# Fitting a nanobody to the strands of a phage adapter protein

A site built mostly from β-strands poses an awkward chemical problem. Its exposed polar groups are already satisfied by water, and a binder must replace that water with equally good partners while fitting the nonpolar side chains among them. Here the site belongs to a phage head-tail adapter protein from Macrococcus, and the binder is a nanobody.

Target sequence: MDKDRATFYKSVSAYDPKQSKTVTQLSEIATYPCMVTGLSNKRQLETFGNLTSADAVIRLINKDITGATHVLINSKKYRVAKISDYQTDQVVYIKEVQSW

Starting nanobody: EVQLLESGGGLVQPGGSLRLSCAASGFTLEYYAMSWVRQAPGKGPEWVSGIYSFLGTTYYARSVKGRFTISRDNSKNTLYLQMNSLRAEDTAVYYCARTYLIILNGPRSYSVVYRGQGTLVTVSS

Structure prediction before any mutation:
């Protein structure tokens, strides 16, 4: 069984009365069990043309991650760099960030 | 394939209690934020309570805080709402919903992904 948990979020635009303006907020989609794996330099270059767009990959089977832009794993924050859909599998490329 | 089936509604006197149940099928309830939303006759929907995925942190509308308790039993894939100290203004159709919940501070907001058919709660003498 997968030992990690990934919480997926999507960006939404919402009016914030405290700031009196529209801001980007995060809406929780779901939390799924997962395993996080690394990316080889070859895979990074083939996928992104650089070594800086993603750090890691999450593989999922038939999960709802529609519109996901952010992921939280073990208190570490990530942005979604790319989602590749195959038949039943989804491969989610993620890049660790300091803040959202 | 996703179904949410509410039960446990009925007629109850003011000050009484009811426990609502929501059997979920077609998805694992624990993975998602879940909410109870109610709609009184002639009024728009009102969010009542929510529970976040996995850790299960709970939230309540001010009108029900201290009287209602949301919970879930993951082994039965079932969501509950314990309603105590019921008042006439609690009369509504209560819906179980899979929802997206905003995580930032400020006014709580939600959007419904799936909703059941509802269960009627009537609080009357």
């Amino acid at each position: 069984m997968d030992k990690d948990r990934a919480t997926f979020y999507k960006s939404v635009s919402a009016y914030d009365p405290k700031q009196s303006k529209t801001v980007t907020q995060l809406s929780e989609i779901a939390t799924y069990p997962c395993m996080v794996t690394g990316l080889s330099n070859k895979r990074q270059l083939e996928t992104f043309g650089n070594l800086t767009s993603a750090d890691a990959v999450i593989r999922l089977i038939n999960k709802d991650i529609t519109g996901a832009t952010h992921v939280l794993i073990n208190s570490k924050k990530y942005r979604v760099a790319k989602i590749s859909d195959y038949q039943t599998d989804q491969v989610v490329y993620i890049k660790e960030v300091q803040s959202w | 394939e996703v179904q949410l089936l509410e039960s446990g509604g009925g007629l109850v006197q003011p000050g009484g209690s009811l426990r609502l149940s929501c059997a979920a099928s077609g998805f694992t309830l624990e993975y998602y934020a879940m909410s109870w939303v109610r709609q009184a006759p002639g009024k728009g929907p009102e969010w009542v309570s929510g529970i976040y995925s996995f850790l299960g942190t709970t939230y309540y509308a001010r009108s029900v805080k201290g009287r209602f308790t949301i919970s879930r039993d993951n082994s039965k894939n079932t969501l509950y709402l314990q309603m105590n100290s019921l008042r006439a203004e609690d009369t509504a159709v209560y819906y179980c919903a899979r929802t997206y919940l905003i995580i930032l501070n400020g006014p709580r907001s939600y959007s419904v992904v799936y909703r059941g058919q509802g269960t009627l709660v009537t609080v009357s003498s």

All structures and binding outcomes here are computed predictions, not measurements. Each candidate is compared with the parent sequence, the best design so far. Numbering is sequential along each chain, and residues belong to the nanobody unless marked as the target's.

## R98W

Problem: What happens when R98W puts an aromatic ring in place of a CDR3 charge?

Solution: The predicted effect is negative. R98 forms a salt bridge with target D64, which tryptophan cannot do. That loss may be why the candidate has no reliable modelled placement.

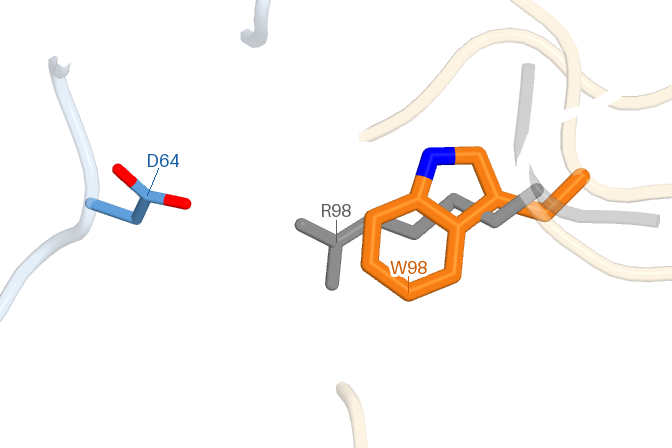
R98W beside target D64, with the old side chain gray, the new one orange and target residues blue. Dashes in these pictures mark polar contacts in a single prediction; a bond that most other predictions lack is treated as absent in the text.

## Y32N, Y52A and I103L

Problem: How do Y32N, Y52A and I103L, one in each CDR, fare together?

Solution: The candidate ranks worse, and its docking is uncertain. In the parent sequence, Y32 rests on target A30 and Y32, Y52 grazes target E28, and I103 meets target Y9. No single substitution can be blamed.

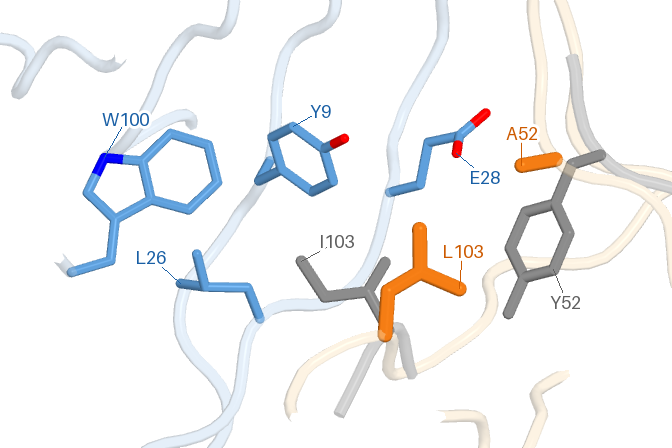
I103L and Y52A with target Y9, L26, E28 and W100.

## L104Q

Problem: Does it matter if L104Q makes this CDR3 position polar?

Solution: The substitution is predicted to be neutral, so the parent sequence stays. Leucine lies against target Q25 and glutamine against target L26, apparently an even trade.

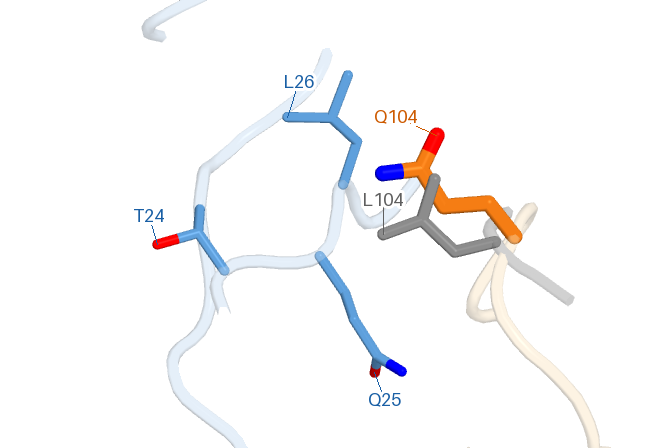
L104Q with target T24, Q25 and L26.

## Y32D and L104I

Problem: What follows from an acid in CDR1, Y32D, paired with L104I?

Solution: The pair is predicted to impair binding, and no convincing complex emerges. Aspartate lacks the ring that covers target A30 and Y32, a plausible cost, though altered branching beside target Q25 may also matter.

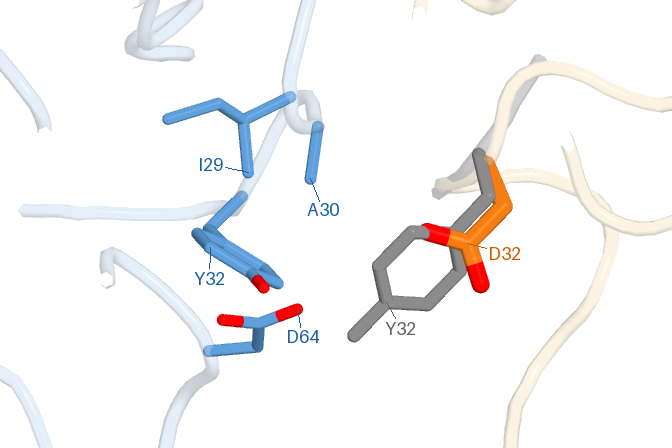
Y32D laid onto the parent sequence's pose, with target I29, A30, Y32 and D64.

## Y100I, I102L and L104T

Problem: How does CDR3 respond to Y100I, I102L and L104T?

Solution: This combination is predicted to be deleterious. Y100 originally lies against target K10 and I29, while I102 and L104 meet target Q25. Reshaping them together may loosen the loop's fit, but the new contacts cannot be read reliably.

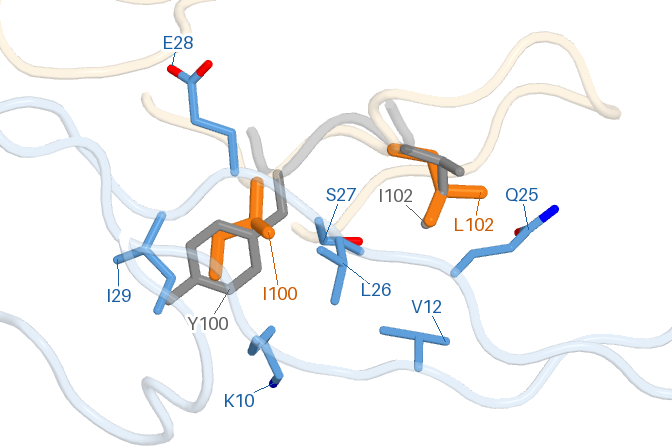
I102L and Y100I with target K10, Q25, S27 and I29.

## Y32F, A33K and I102Y

Problem: What do Y32F and A33K in CDR1 do alongside I102Y?

Solution: They rank worse, leaving the binding geometry unresolved. Phenylalanine lacks the hydroxyl for hydrogen bonding to target Y32, while larger side chains arrive near target E28 and Q25. Either lost bonding or crowding could contribute.

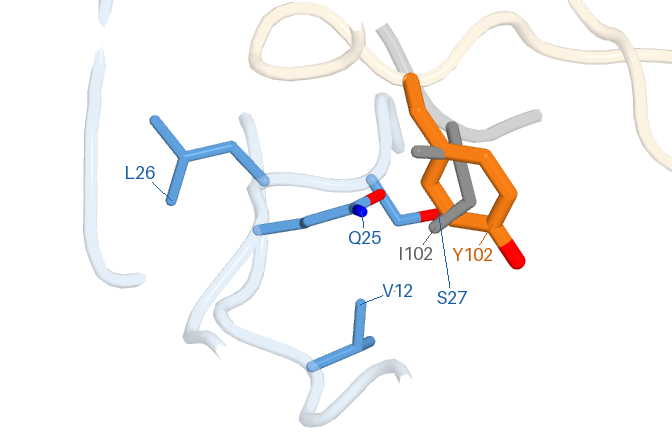
I102Y with target V12, Q25, L26 and S27.

## L101I and L104I

Problem: L101I and L104I each move a methyl branch; what is the effect?

Solution: The predicted effect is negative, with no dependable pose. In the parent sequence, L101 pairs its backbone with that of target E28, and L104 contacts target Q25. Branching nearer the backbone might disturb this arrangement at either position.

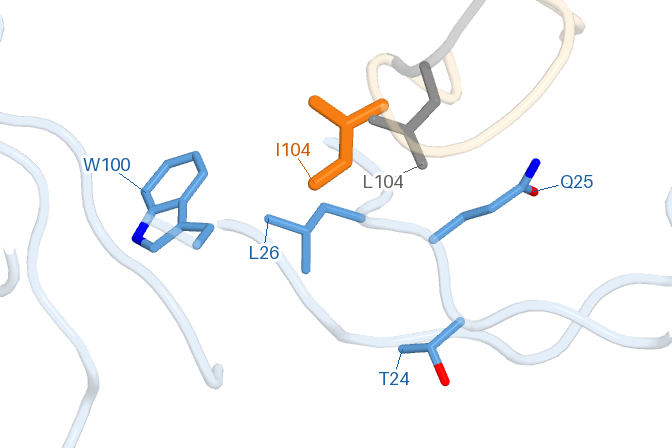
L104I with target T24, Q25, L26 and W100.

## I103W

Problem: What does the larger side chain of I103W bring to CDR3?

Solution: It is predicted to impair binding. I103 sits against target Y9 and shares a backbone hydrogen bond with target L26. Tryptophan may be too bulky here, although its placement is too uncertain to show a clash.

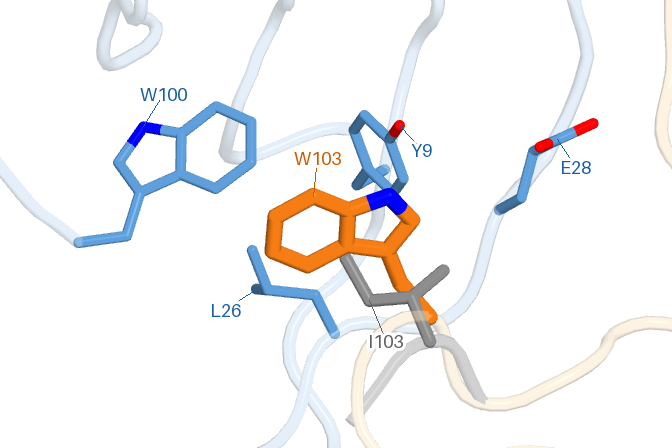
I103W with target Y9, L26, E28 and W100.

## A33P

Problem: How does a proline in CDR1, A33P, affect the design?

Solution: The modelled interface improves, and A33P enters the parent sequence. Alanine only brushes target E28, whereas proline settles against it and may also stiffen the loop. The gain comes despite losing the backbone hydrogen bond between I103 and target L26.

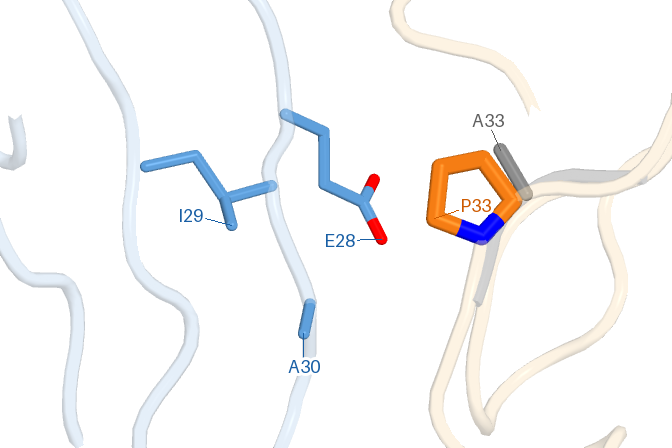
A33P with target E28, I29 and A30.

## Y31N

Problem: What changes when Y31N swaps a CDR1 ring for a small amide?

Solution: The modelled interface deteriorates. The backbone hydrogen bond to target T31 survives, but asparagine leans on that threonine instead of covering target Y32 and P33. Those rings probably suit a broad aromatic partner.

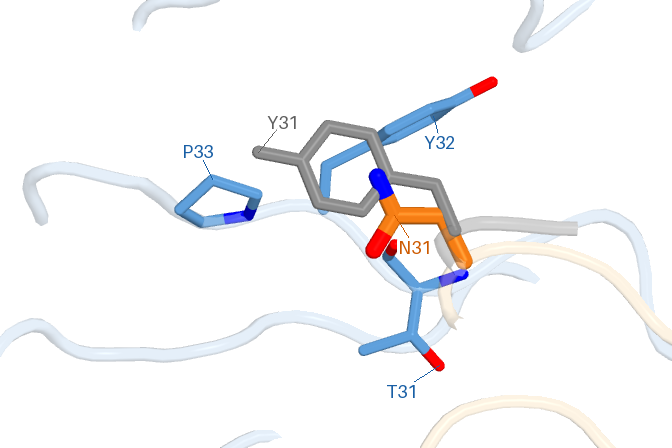
Y31N with target T31, Y32 and P33.

## Y52N

Problem: What does the same exchange do in CDR2, as Y52N?

Solution: It is predicted to be beneficial and is carried forward. Both residues only skim target E28, but neighbouring S53 gains contact with target A30 and a hydrogen bond to the backbone of target T31. The benefit therefore seems indirect.

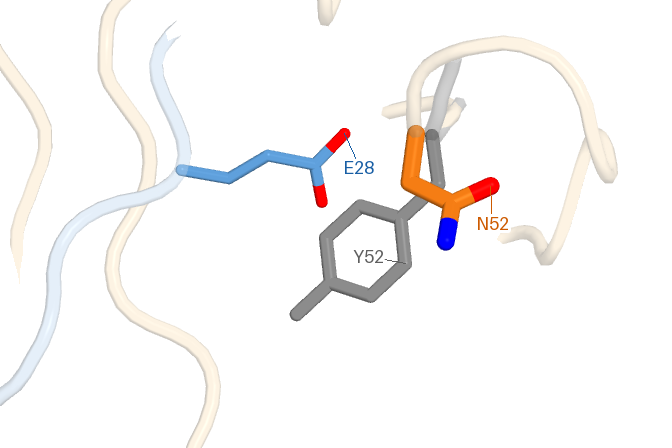
Y52N beside target E28.

## Y31F, N52D and S53G

Problem: Where do Y31F, N52D and S53G leave the design?

Solution: It ranks far worse. F31 keeps the tyrosine's contacts, but D52 brings negative charge close to target E28, and G53 loses serine's side-chain hydrogen bonds to target E28 and T31. P33 also parts from target I29, and Y100 loses a hydrogen bond to target D64. The CDR2 substitutions are the likelier causes, though neither is isolated.

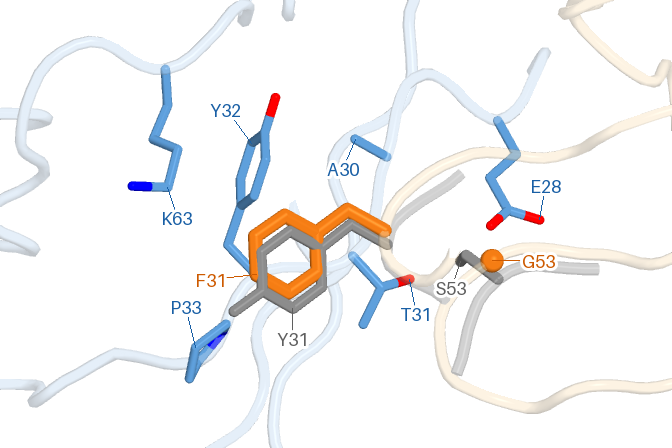
Y31F and S53G with target E28, A30, T31, Y32 and P33.

## F54Y and I102P

Problem: What comes of combining F54Y in CDR2 with I102P in CDR3?

Solution: The pair is predicted to improve binding, and both are kept. Contact actually lightens between position 54 and target R5 and T31, and between position 102 and target Q25 and S27. However, I103 now nestles against target L26. Proline may shape the loop favorably, but the credit cannot be divided.

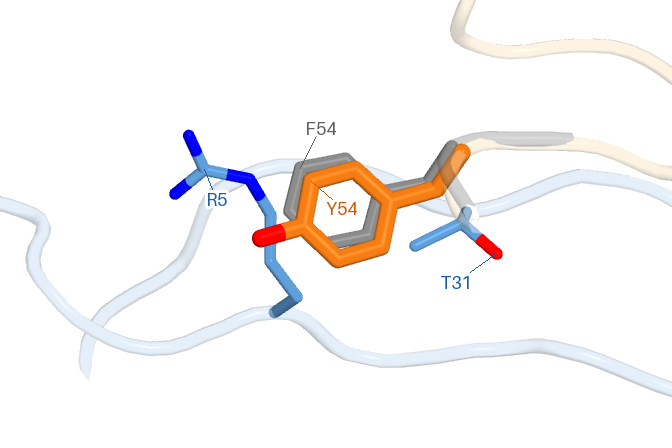
F54Y with target R5 and T31.

## Y31L, P33L and P107Y

Problem: How do Y31L and P33L in CDR1 fare with P107Y in CDR3?

Solution: The predicted effect is strongly negative, and no trustworthy arrangement results. The leucines replace rings fitted against target Y32 and P33 (position 31) and target E28 and I29 (position 33). P107 has no consistent target contact, but could influence loop shape.

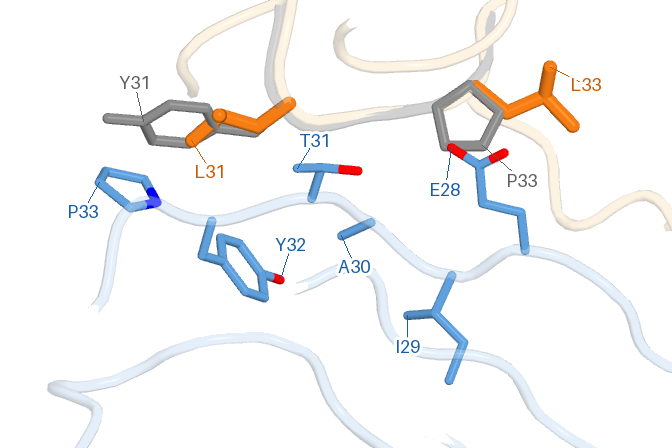
Y31L and P33L laid onto the parent sequence's pose, with target E28 through P33.

## Y32L

Problem: What does an aliphatic side chain, Y32L, do in CDR1?

Solution: The candidate ranks worse. Leucine still reaches target A30 but loses both packing and hydrogen bonding with target Y32, suggesting that hydrophobicity alone is insufficient.

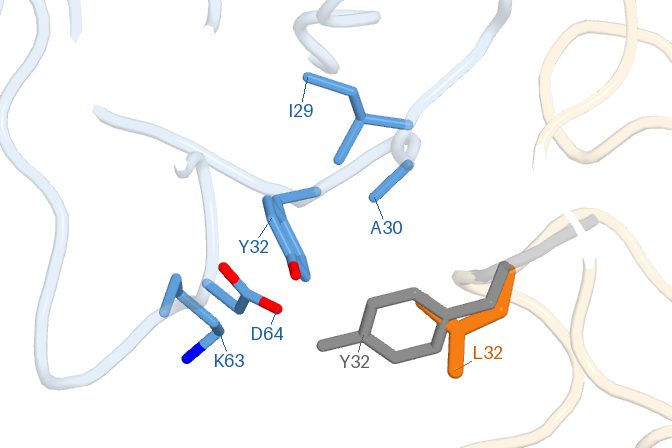
Y32L with target A30, Y32 and D64.

## Y32W

Problem: What about a larger aromatic, Y32W?

Solution: The modelled interface deteriorates sharply. Tryptophan also keeps target A30 and loses target Y32, and the salt bridge from R98 to target D64 disappears too. Its bulk may displace neighbouring groups.

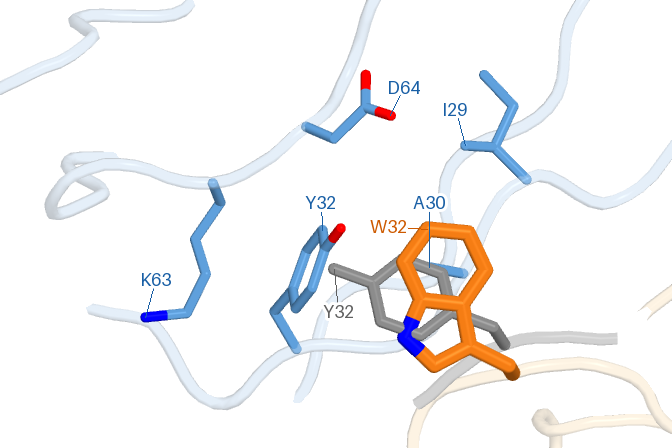
Y32W with target A30, Y32, K63 and D64.

## N52Y, I103L and S111E

Problem: What happens when N52Y restores the CDR2 tyrosine alongside I103L and S111E in CDR3?

Solution: The predicted effect is positive, and all three are retained. Y52 presses on target E28, which asparagine only skimmed. L103 keeps isoleucine's contacts with target Y9 and L26 and adds target W100. Where serine had no steady partner, E111 forms a salt bridge with target K10. Any of these could help, and since Y52N ranked better earlier, tyrosine itself need not be a gain.

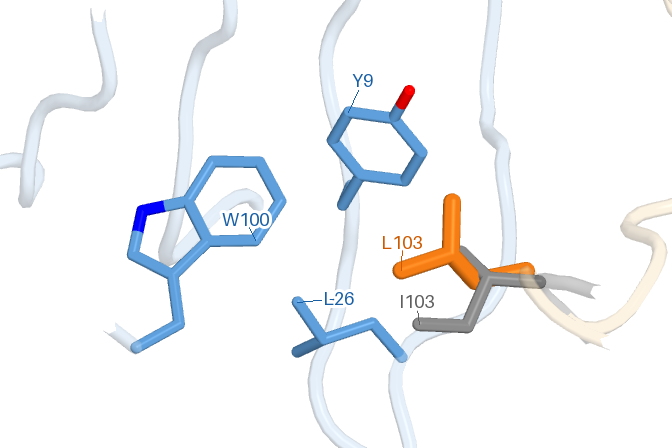
I103L with target Y9, L26 and W100.

## The design with A33P, F54Y, I102P, I103L and S111E

This last candidate is the best overall. It ranks far better than the start, and its interface is predicted with confidence.

Final nanobody: EVQLLESGGGLVQPGGSLRLSCAASGFTLEYYPMSWVRQAPGKGPEWVSGIYSYLGTTYYARSVKGRFTISRDNSKNTLYLQMNSLRAEDTAVYYCARTYLPLLNGPRSYEVVYRGQGTLVTVSS

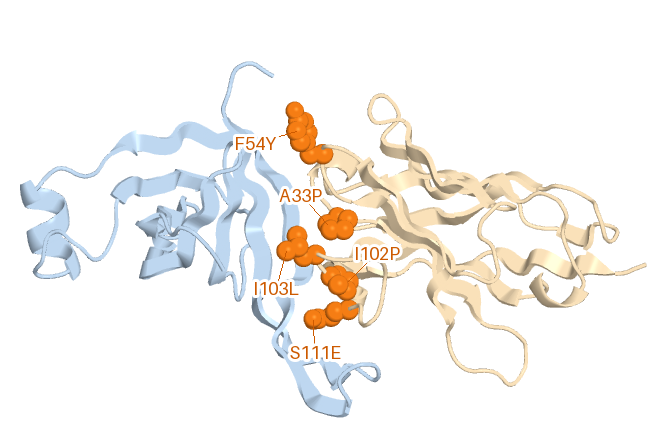
The final complex, with the target pale blue, the nanobody pale orange and side chains that differ from the start as orange spheres.

## What this target wants from a binder

The predictions favor backbone pairing along the target's strands, from nanobody positions 31, 101 and 103 to target T31, E28 and L26, respectively. In CDR1 they favor an aromatic at 31 over target Y32 and P33, tyrosine at 32 to pack and hydrogen bond with target Y32, and proline at 33. In CDR2, the best designs have a small hydroxyl at 53 between target E28 and T31, and an aromatic at 54 beside target R5.

In CDR3, the favored arrangement places a medium aliphatic side chain at 103 among target Y9, L26 and W100, preceded by proline. Y100 lies on target K10 and I29, while complementary charges join R98 to target D64 and E111 to target K10. Positions 52 and 104 allow some latitude.

The predictions argue against tryptophan at 32, 98 or 103, asparagine at 31 and leucine at 32. Less certainly, because the substitutions came together, they also disfavor an acid at 52 beside target E28 and the loss of serine at 53.